Biochemist: This site mixes aromatic side chains with small polar groups and charges of both signs, so a binder has to cover greasy surface without leaving polar atoms unpartnered. The target is an Activator of Hsp90 ATPase homologue 1/2-like C-terminal domain-containing protein.

Its sequence is: MIKKILVEDNIATPPNRLWLILTMPAEVRRWFGAGEVTFEPRLNGEVRFRWTSASTKGQIVLWAPPTIFAIQFTPGARVEFWCDPLETGTRLVISSTVEGNDPAQAAELLNTWSACLDRIKARADLPKG

The starting design is a helical minibinder of 63 residues: DDFFEPFFYMLFGEFRKYLEENDPDFKRYREGAKTPEGIKRYLKFLRKKYREYVRREEARRRR

Backbone model:
């Protein structure tokens, strides 16, 4: 049985600005906490992240700016980013698959994506830079 | 950023494999992560082991 974790928050920026924060490689590097990033912003685009002692890759499997995109990591989870417009700002939802009945993996994923969401929100709260 | 890297490396790197193969306490801590208290202990354990892991990997790279 496949389960999901979901983190969400209201971000005080319009959907188009949030989309740039989510998808520009320099921005992705900052909120994902990677040293080097490849992010090809299109359906089937390559995604690659490198840290000091780790790397991962994936592919964009859903791409509908400025509303939703999804990454399939290889190996790993499918992660979806959904931008829902609000009267003032955007509701950001990040959702990730979790394998089976694995509370530890769910905790790892929740910690990871909650931290990313907090960084995205903090970045969005800065003046236009 | 120390807070986030251990969890990324658990999900996206060789760190999990390293712990599974080399750390005698890893399985027990991970299996105990079923309650809020167990999860806190597990995440703290991961942060500590990640710092040790990075130091080890940096030493190996000098060769």
């Amino acid at each position: 049985m496949i389960k999901k974790i979901l983190v969400e928050d209201n971000i005080a920026t319009p959907p188009n600005r949030l989309w740039l924060i989510l998808t520009m490689p320099a921005e992705v590097r900052r909120w994902f906490g990677a040293g080097e990033v490849t992010f090809e912003p299109r359906l089937n685009g390559e995604v690659r992240f490198r840290w000091t002692s780790a790397s991962t890759k994936g592919q964009i499997v859903l791409w509908a700016p400025p509303t939703i995109f999804a990454i399939q990591f290889t190996p790993g989870a499918r992660v979806e980013f959904w931008c829902d417009p609000l009267e003032t700002g955007t509701r950001l939802v990040i959702s990730s698959t979790v394998e089976g009945n694995d509370p530890a993996q769910a905790a790892e994923l929740l910690n990871t994506w909650s931290a990313c969401l907090d960084r995205i929100k903090a970045r969005a709260d800065l003046p236009k830079g | 950023d120390d807070f986030f890297e251990p969890f990324f490396y658990m999900l996206f790197g060789e760190f999990r494999k390293y712990l599974e193969e080399n750390d005698p306490d890893f399985k027990r801590y991970r299996e105990g992560a079923k309650t809020p208290e167990g999860i806190k202990r597990y995440l703290k354990f991961l942060r500590k082991k990640y710092r040790e892991y990075v130091r080890r990997e940096e030493a190996r790279r000098r060769r």

Structural biologist: Every structure and outcome here is computed rather than measured, so the effects are plausible but unverified. The binder's first helix lies against the target's F32, W51 and F73 and the helix bearing E108 and T112. Each trial is compared with the template, meaning the best design so far.

Biochemist: The first trial changes E to V at position 5, Y to W at 9 and F to W at 12. All three old residues meet target W51, E5 only marginally. Y9 also hydrogen-bonds to the target backbone at T52 and S53, and F12 rests on target T56 and F73. Does this help or hurt?

Structural biologist: It is predicted to hurt, and no reliable pose emerges. The larger rings may not fit, but no single substitution can be blamed.

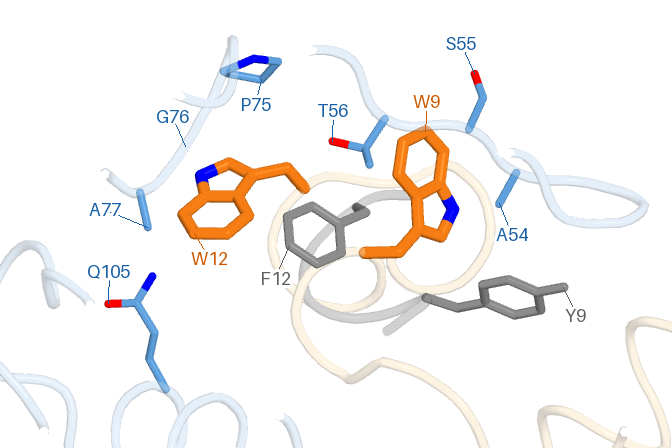
Y to W at 9 and F to W at 12 near target A54, S55 and T56, with old side chains gray, new ones orange and target residues blue. Throughout, dashed lines are the polar contacts of just the one model drawn; a bond that most other predictions lack is treated as absent in the text.

Biochemist: Binder R16 has no steady partner, while I39, in the fourth helix, touches target A107. Will the target be bound less tightly after R to Y at position 16 and I to V at 39?

Structural biologist: Yes, far less tightly in the prediction, with no dependable placement. Valine may fall short of A107, or the change at 16 may disturb the fold.

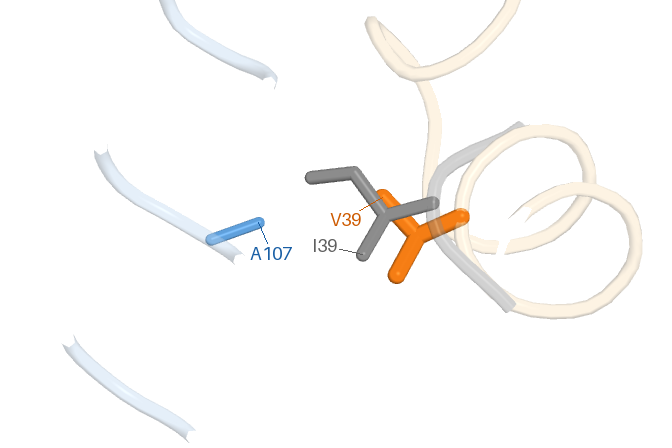
I to V at 39 beside target A107, overlaid on the template's pose.

Biochemist: Binder F7 lies against target N111, and R30, in the third helix, forms salt bridges with target D102 and E108. Do F to M at position 7 and R to L at 30 make the binder stick better?

Structural biologist: No, predicted binding is worse, and the pose is uncertain. Leucine cannot pair with those carboxylates, a plausible cause, though methionine may contribute.

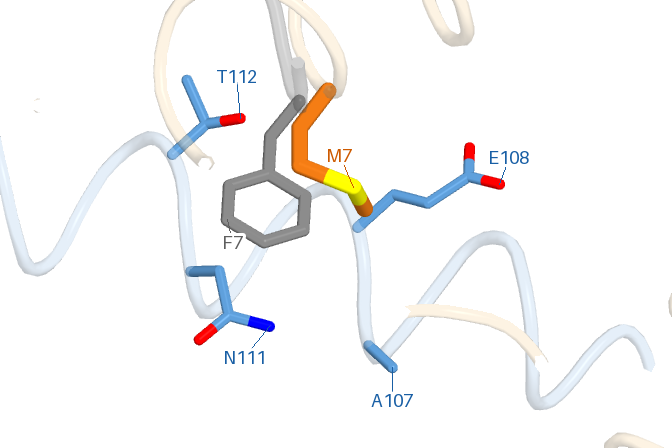
F to M at 7 near target E108, N111 and T112.

Biochemist: With F to Q at position 7 and I to V at 39, altering the residues against target N111 and A107, would the binder lose grip?

Structural biologist: Yes, its modelled grip would loosen. The new contacts are unresolved, but both substitutions remove nonpolar surface that probably helps cover the target helix.

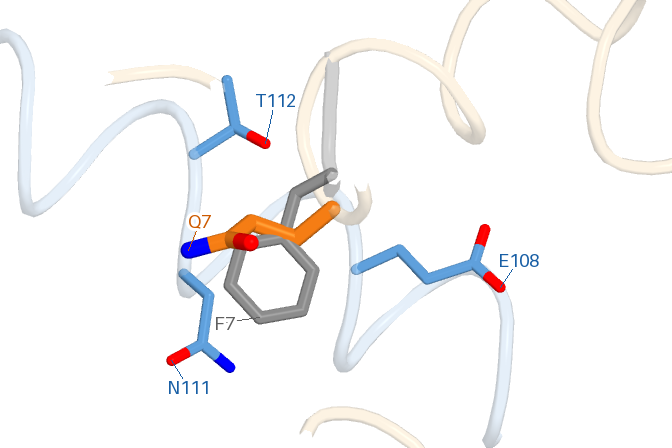
F to Q at 7 near target E108, N111 and T112.

Biochemist: In the first helix, F4 leans on target A115 and R119, and E5 grazes W51. If we change F to Y at position 4 and E to R at 5, do we lose affinity?

Structural biologist: No, we gain predicted affinity, and this becomes the template. Y4 meets target N111 and A115, while R5 lies against W51 and hydrogen-bonds to the backbone of G33. Binder D1 loses its salt bridge to target R119. Arginine can donate to a backbone carbonyl as glutamate cannot, which may help, though the substitutions share the credit.

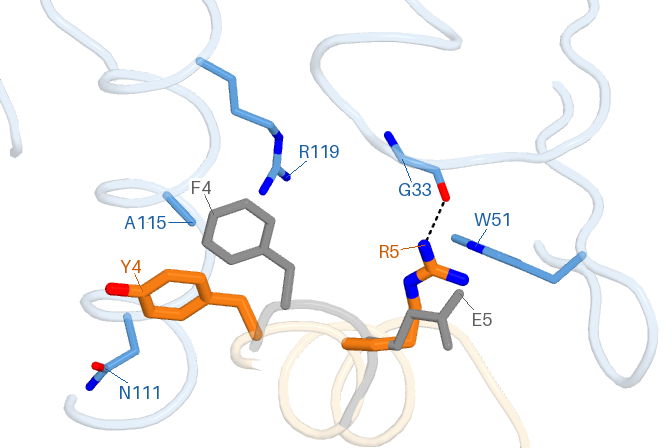
F to Y at 4 and E to R at 5 among target G33, W51, N111, A115 and R119.

Biochemist: Binder F8, in the same helix, now contacts target F32, T112 and C116. How would F to L at position 8 change engagement?

Structural biologist: It greatly strengthens computed engagement and joins the template. L8 nestles against target F32 and W51, and its backbone hydrogen-bonds to T112. Binder Y4 also gains contact with target R119, and Y9 a hydrogen bond to the S53 backbone. The smaller, branched side chain probably lets the helix seat better.

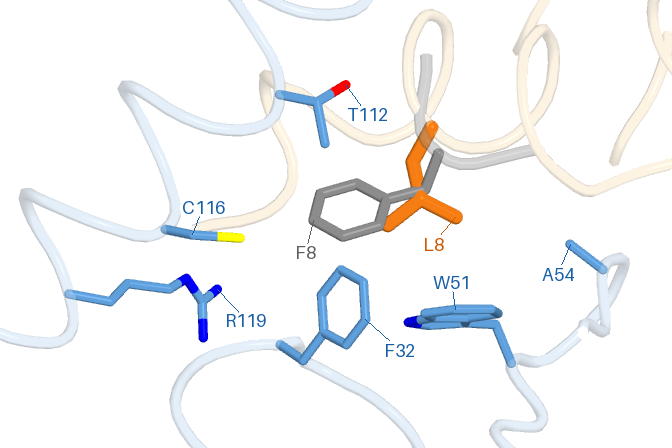
F to L at 8 among target F32, W51, T112 and C116.

Biochemist: Binder Y29 and E31, in the third helix, make no lasting target contact, and loop residue K34 brushes target P103. Do Y to L at position 29, E to K at 31 and K to S at 34 help or hurt?

Structural biologist: They hurt predicted binding. The contacts stay essentially the same and do not explain why.

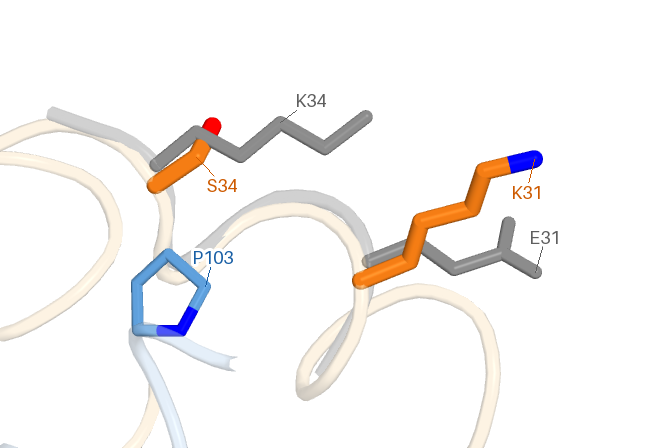
K to S at 34 and E to K at 31, with target P103.

Biochemist: Binder D1 skims target R119, and G13 skims S53 and A54. F12 sits against W51, T56 and F73, with a backbone hydrogen bond to S55. Is binding less tight after D to W at position 1, F to I at 12 and G to V at 13?

Structural biologist: Yes, it is expected to be far less tight, with no settled pose. Losing the ring at 12 or crowding the turn at 13 could each be responsible.

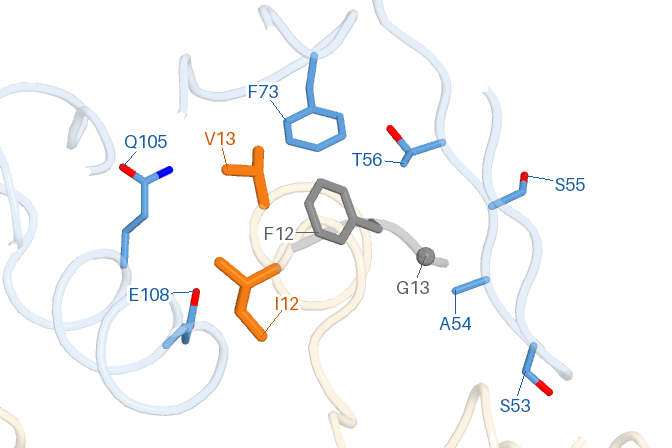
F to I at 12 and G to V at 13 near target S53, A54, T56 and F73, overlaid on the template's pose.

Biochemist: Does K to S at position 34 alone, at that glancing contact with target P103, make the binder stick better?

Structural biologist: No, modelled binding is far worse, and the binder has no reliable placement. So faint a contact does not account for a loss that large.

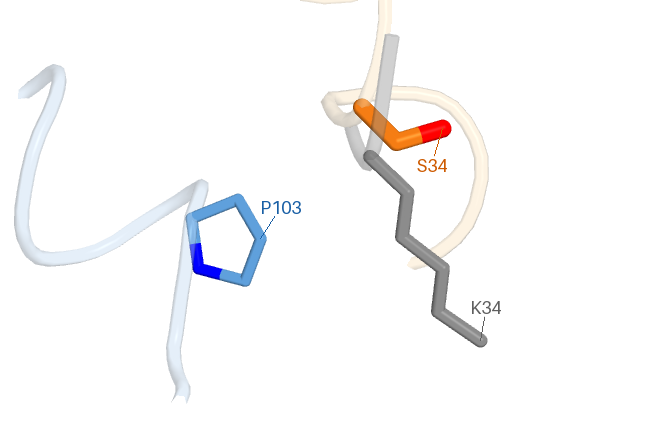
K to S at 34 beside target P103.

Biochemist: Binder R30 pairs with target D102 and E108 and rests on A104. Would R to Y at position 30 cost it grip?

Structural biologist: Yes, its predicted grip would loosen sharply, leaving no trustworthy pose. This isolated substitution suggests that the acidic patch needs a positive partner, which tyrosine cannot supply.

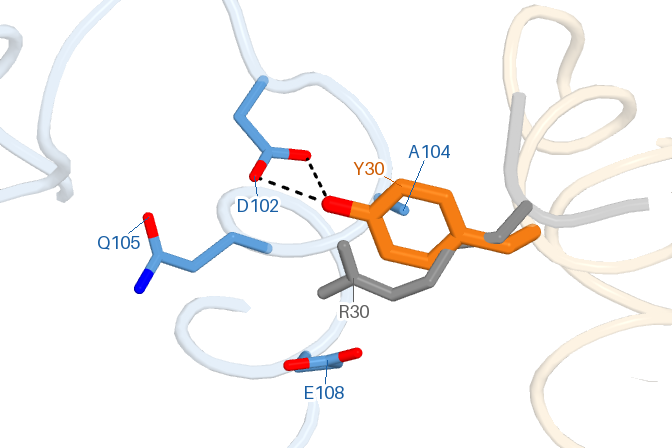
R to Y at 30 near target D102, A104 and E108.

Biochemist: In the fourth helix, Y42 touches target A104 and hydrogen-bonds to E108. L43 just reaches A107 and N111, and L46 just reaches E108. With Y to I at position 42, L to F at 43 and L to A at 46, do we lose affinity?

Structural biologist: Yes, computed affinity falls steeply, and the pose is undefined. Isoleucine lacks the hydroxyl that serves E108, and the other substitutions may upset the binder's core.

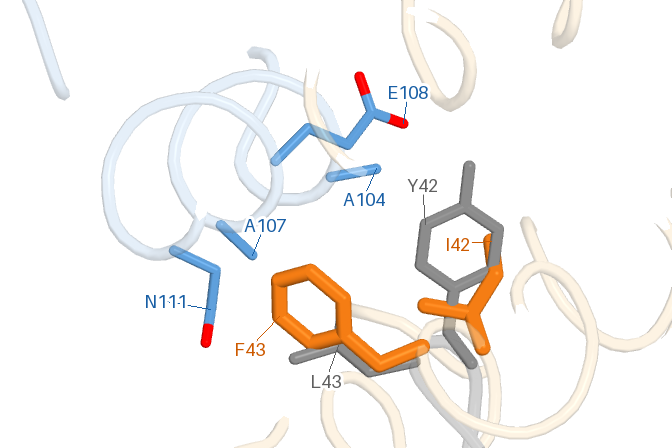
Y to I at 42 and L to F at 43 near target A104, A107, E108 and N111, overlaid on the template's pose.

Biochemist: Binder F7 covers target E108 and N111, while E14 and K34 lightly touch S53 and P103, respectively. How would F to Y at position 7, E to D at 14 and K to S at 34 change engagement?

Structural biologist: They strengthen predicted engagement, and all enter the template. Each keeps the same partners, while binder L11 loses contact with target T112, and F12 its backbone bond to S55. Tyrosine may suit its polar neighbours, but the contacts do not explain the gain, and S34 alone is unfavorable.

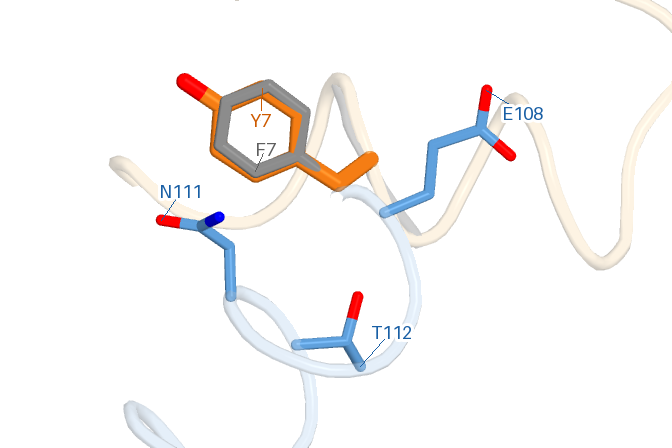
F to Y at 7 near target E108, N111 and T112.

Biochemist: Binder R5 bonds to the target's G33 backbone, and L8 fits against F32, W51 and T112. Does reverting R to E at position 5 and L to F at 8 help or hurt?

Structural biologist: It hurts badly in the prediction. The hydrogen bonds to G33 and T112 disappear, and binder F12 comes off target W51. F8 touches the same residues as leucine, so the shape of the fit probably matters.

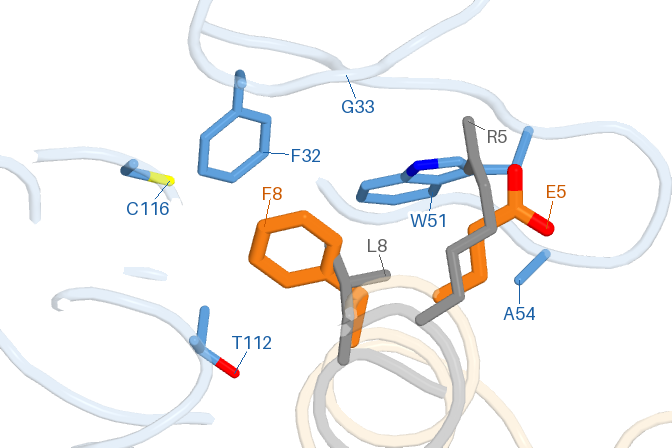
L to F at 8 and R to E at 5 among target F32, G33, W51 and T112.

Biochemist: Binder Y7 lies on target E108 and N111, and F12 on W51, T56 and F73. Will the target be held less tightly after Y to F at position 7 and F to K at 12?

Structural biologist: Yes, much less tightly as modelled, with no clear pose. Earlier templates tolerate F7, so the likelier cause is putting a charge among the target's aromatic rings.

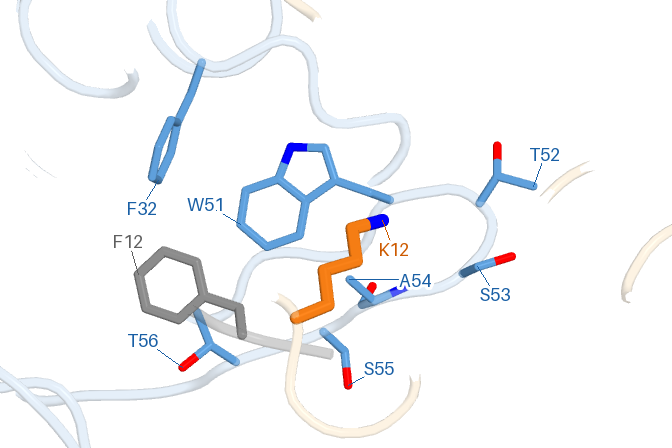
F to K at 12 near target F32, W51 and T56, overlaid on the template's pose.

Biochemist: Binder G13, just after the first helix, grazes target S53 and A54. Does G to A at position 13 improve sticking?

Structural biologist: No, predicted binding is far worse, and no firm pose results. The turn may need backbone angles that favor glycine, or lack room for even a methyl group.

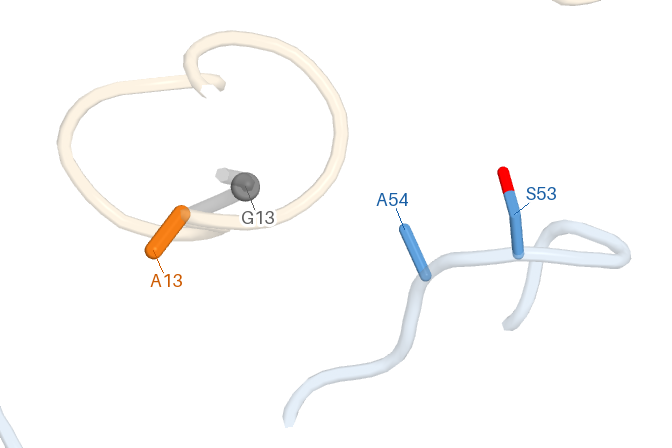
G to A at 13 beside target S53 and A54.

Biochemist: Binder D1 hardly reaches target R119, whereas L8 sits against F32, W51 and T112. Would D to Y at position 1 and L to A at 8 loosen the grip?

Structural biologist: Yes, the computed grip would loosen greatly. Y1 remains peripheral, and A8 keeps the backbone bond to T112 but loses the side-chain packing, although binder E57 gains contact with target S53. Alanine is probably too small to fill the space.

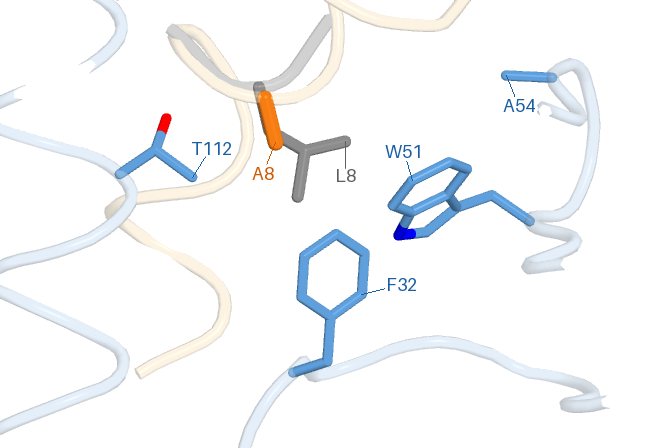
L to A at 8 among target F32, W51 and T112.

Biochemist: Binder M10 touches target E108, R30 pairs with D102 and E108, and S34 brushes P103. If we change M to H at position 10, R to N at 30 and S to L at 34, do we lose affinity?

Structural biologist: Yes, expected affinity drops a long way, without a credible pose. Asparagine is short and neutral, so lost salt bridges would fit the other results at 30, though the effect is not isolated.

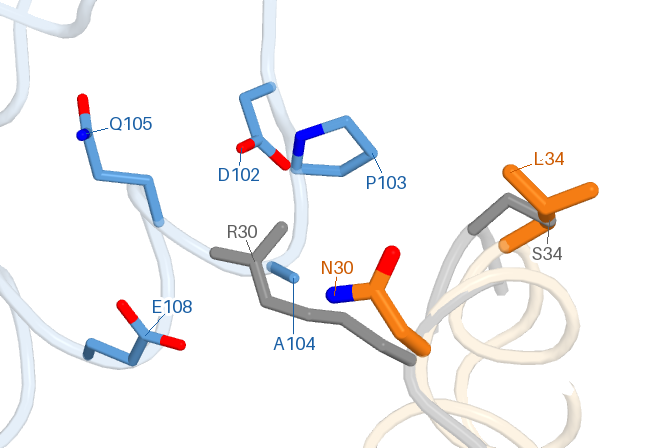
R to N at 30 and S to L at 34 near target D102, P103 and E108, overlaid on the template's pose.

Biochemist: Which design comes out best overall?

Structural biologist: The template from the twelfth trial, carrying Y4, R5, Y7, L8, D14 and S34. It is predicted to bind far better than the start, with a confidently modelled interface.

Its sequence is: DDFYRPYLYMLFGDFRKYLEENDPDFKRYREGASTPEGIKRYLKFLRKKYREYVRREEARRRR

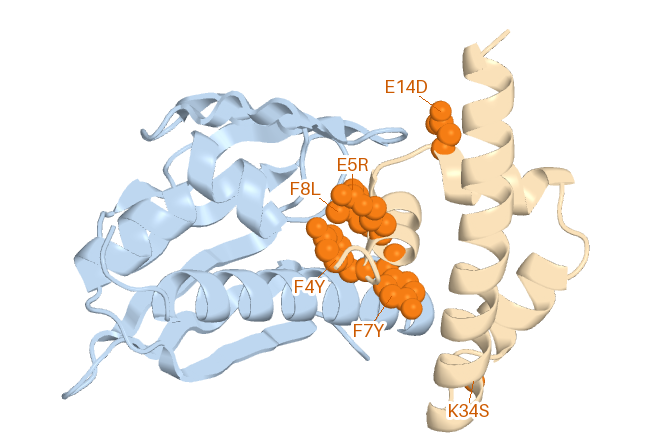
The final complex, with the target pale blue, the binder pale orange and side chains that differ from the start as orange spheres.

Biochemist: So what does this target want from a binder?

Structural biologist: The predictions favor a first helix with well-sized hydrophobic side chains: leucine at 8 against target F32 and W51, and phenylalanine at 12 against W51, T56 and F73. Around them, they favor aromatic rings at 4 and 7 along the target helix, and donors such as R5 and Y9 for the target's backbone. Apart from position 8, that evidence comes from combined substitutions.

They also favor glycine at 13 and arginine at 30, the latter facing target D102 and E108, with binder Y42 adding a hydrogen bond to E108. They argue against too much or too little bulk at 8, a charge at 12, a side chain at 13, and a neutral residue at 30 opposite the acidic patch.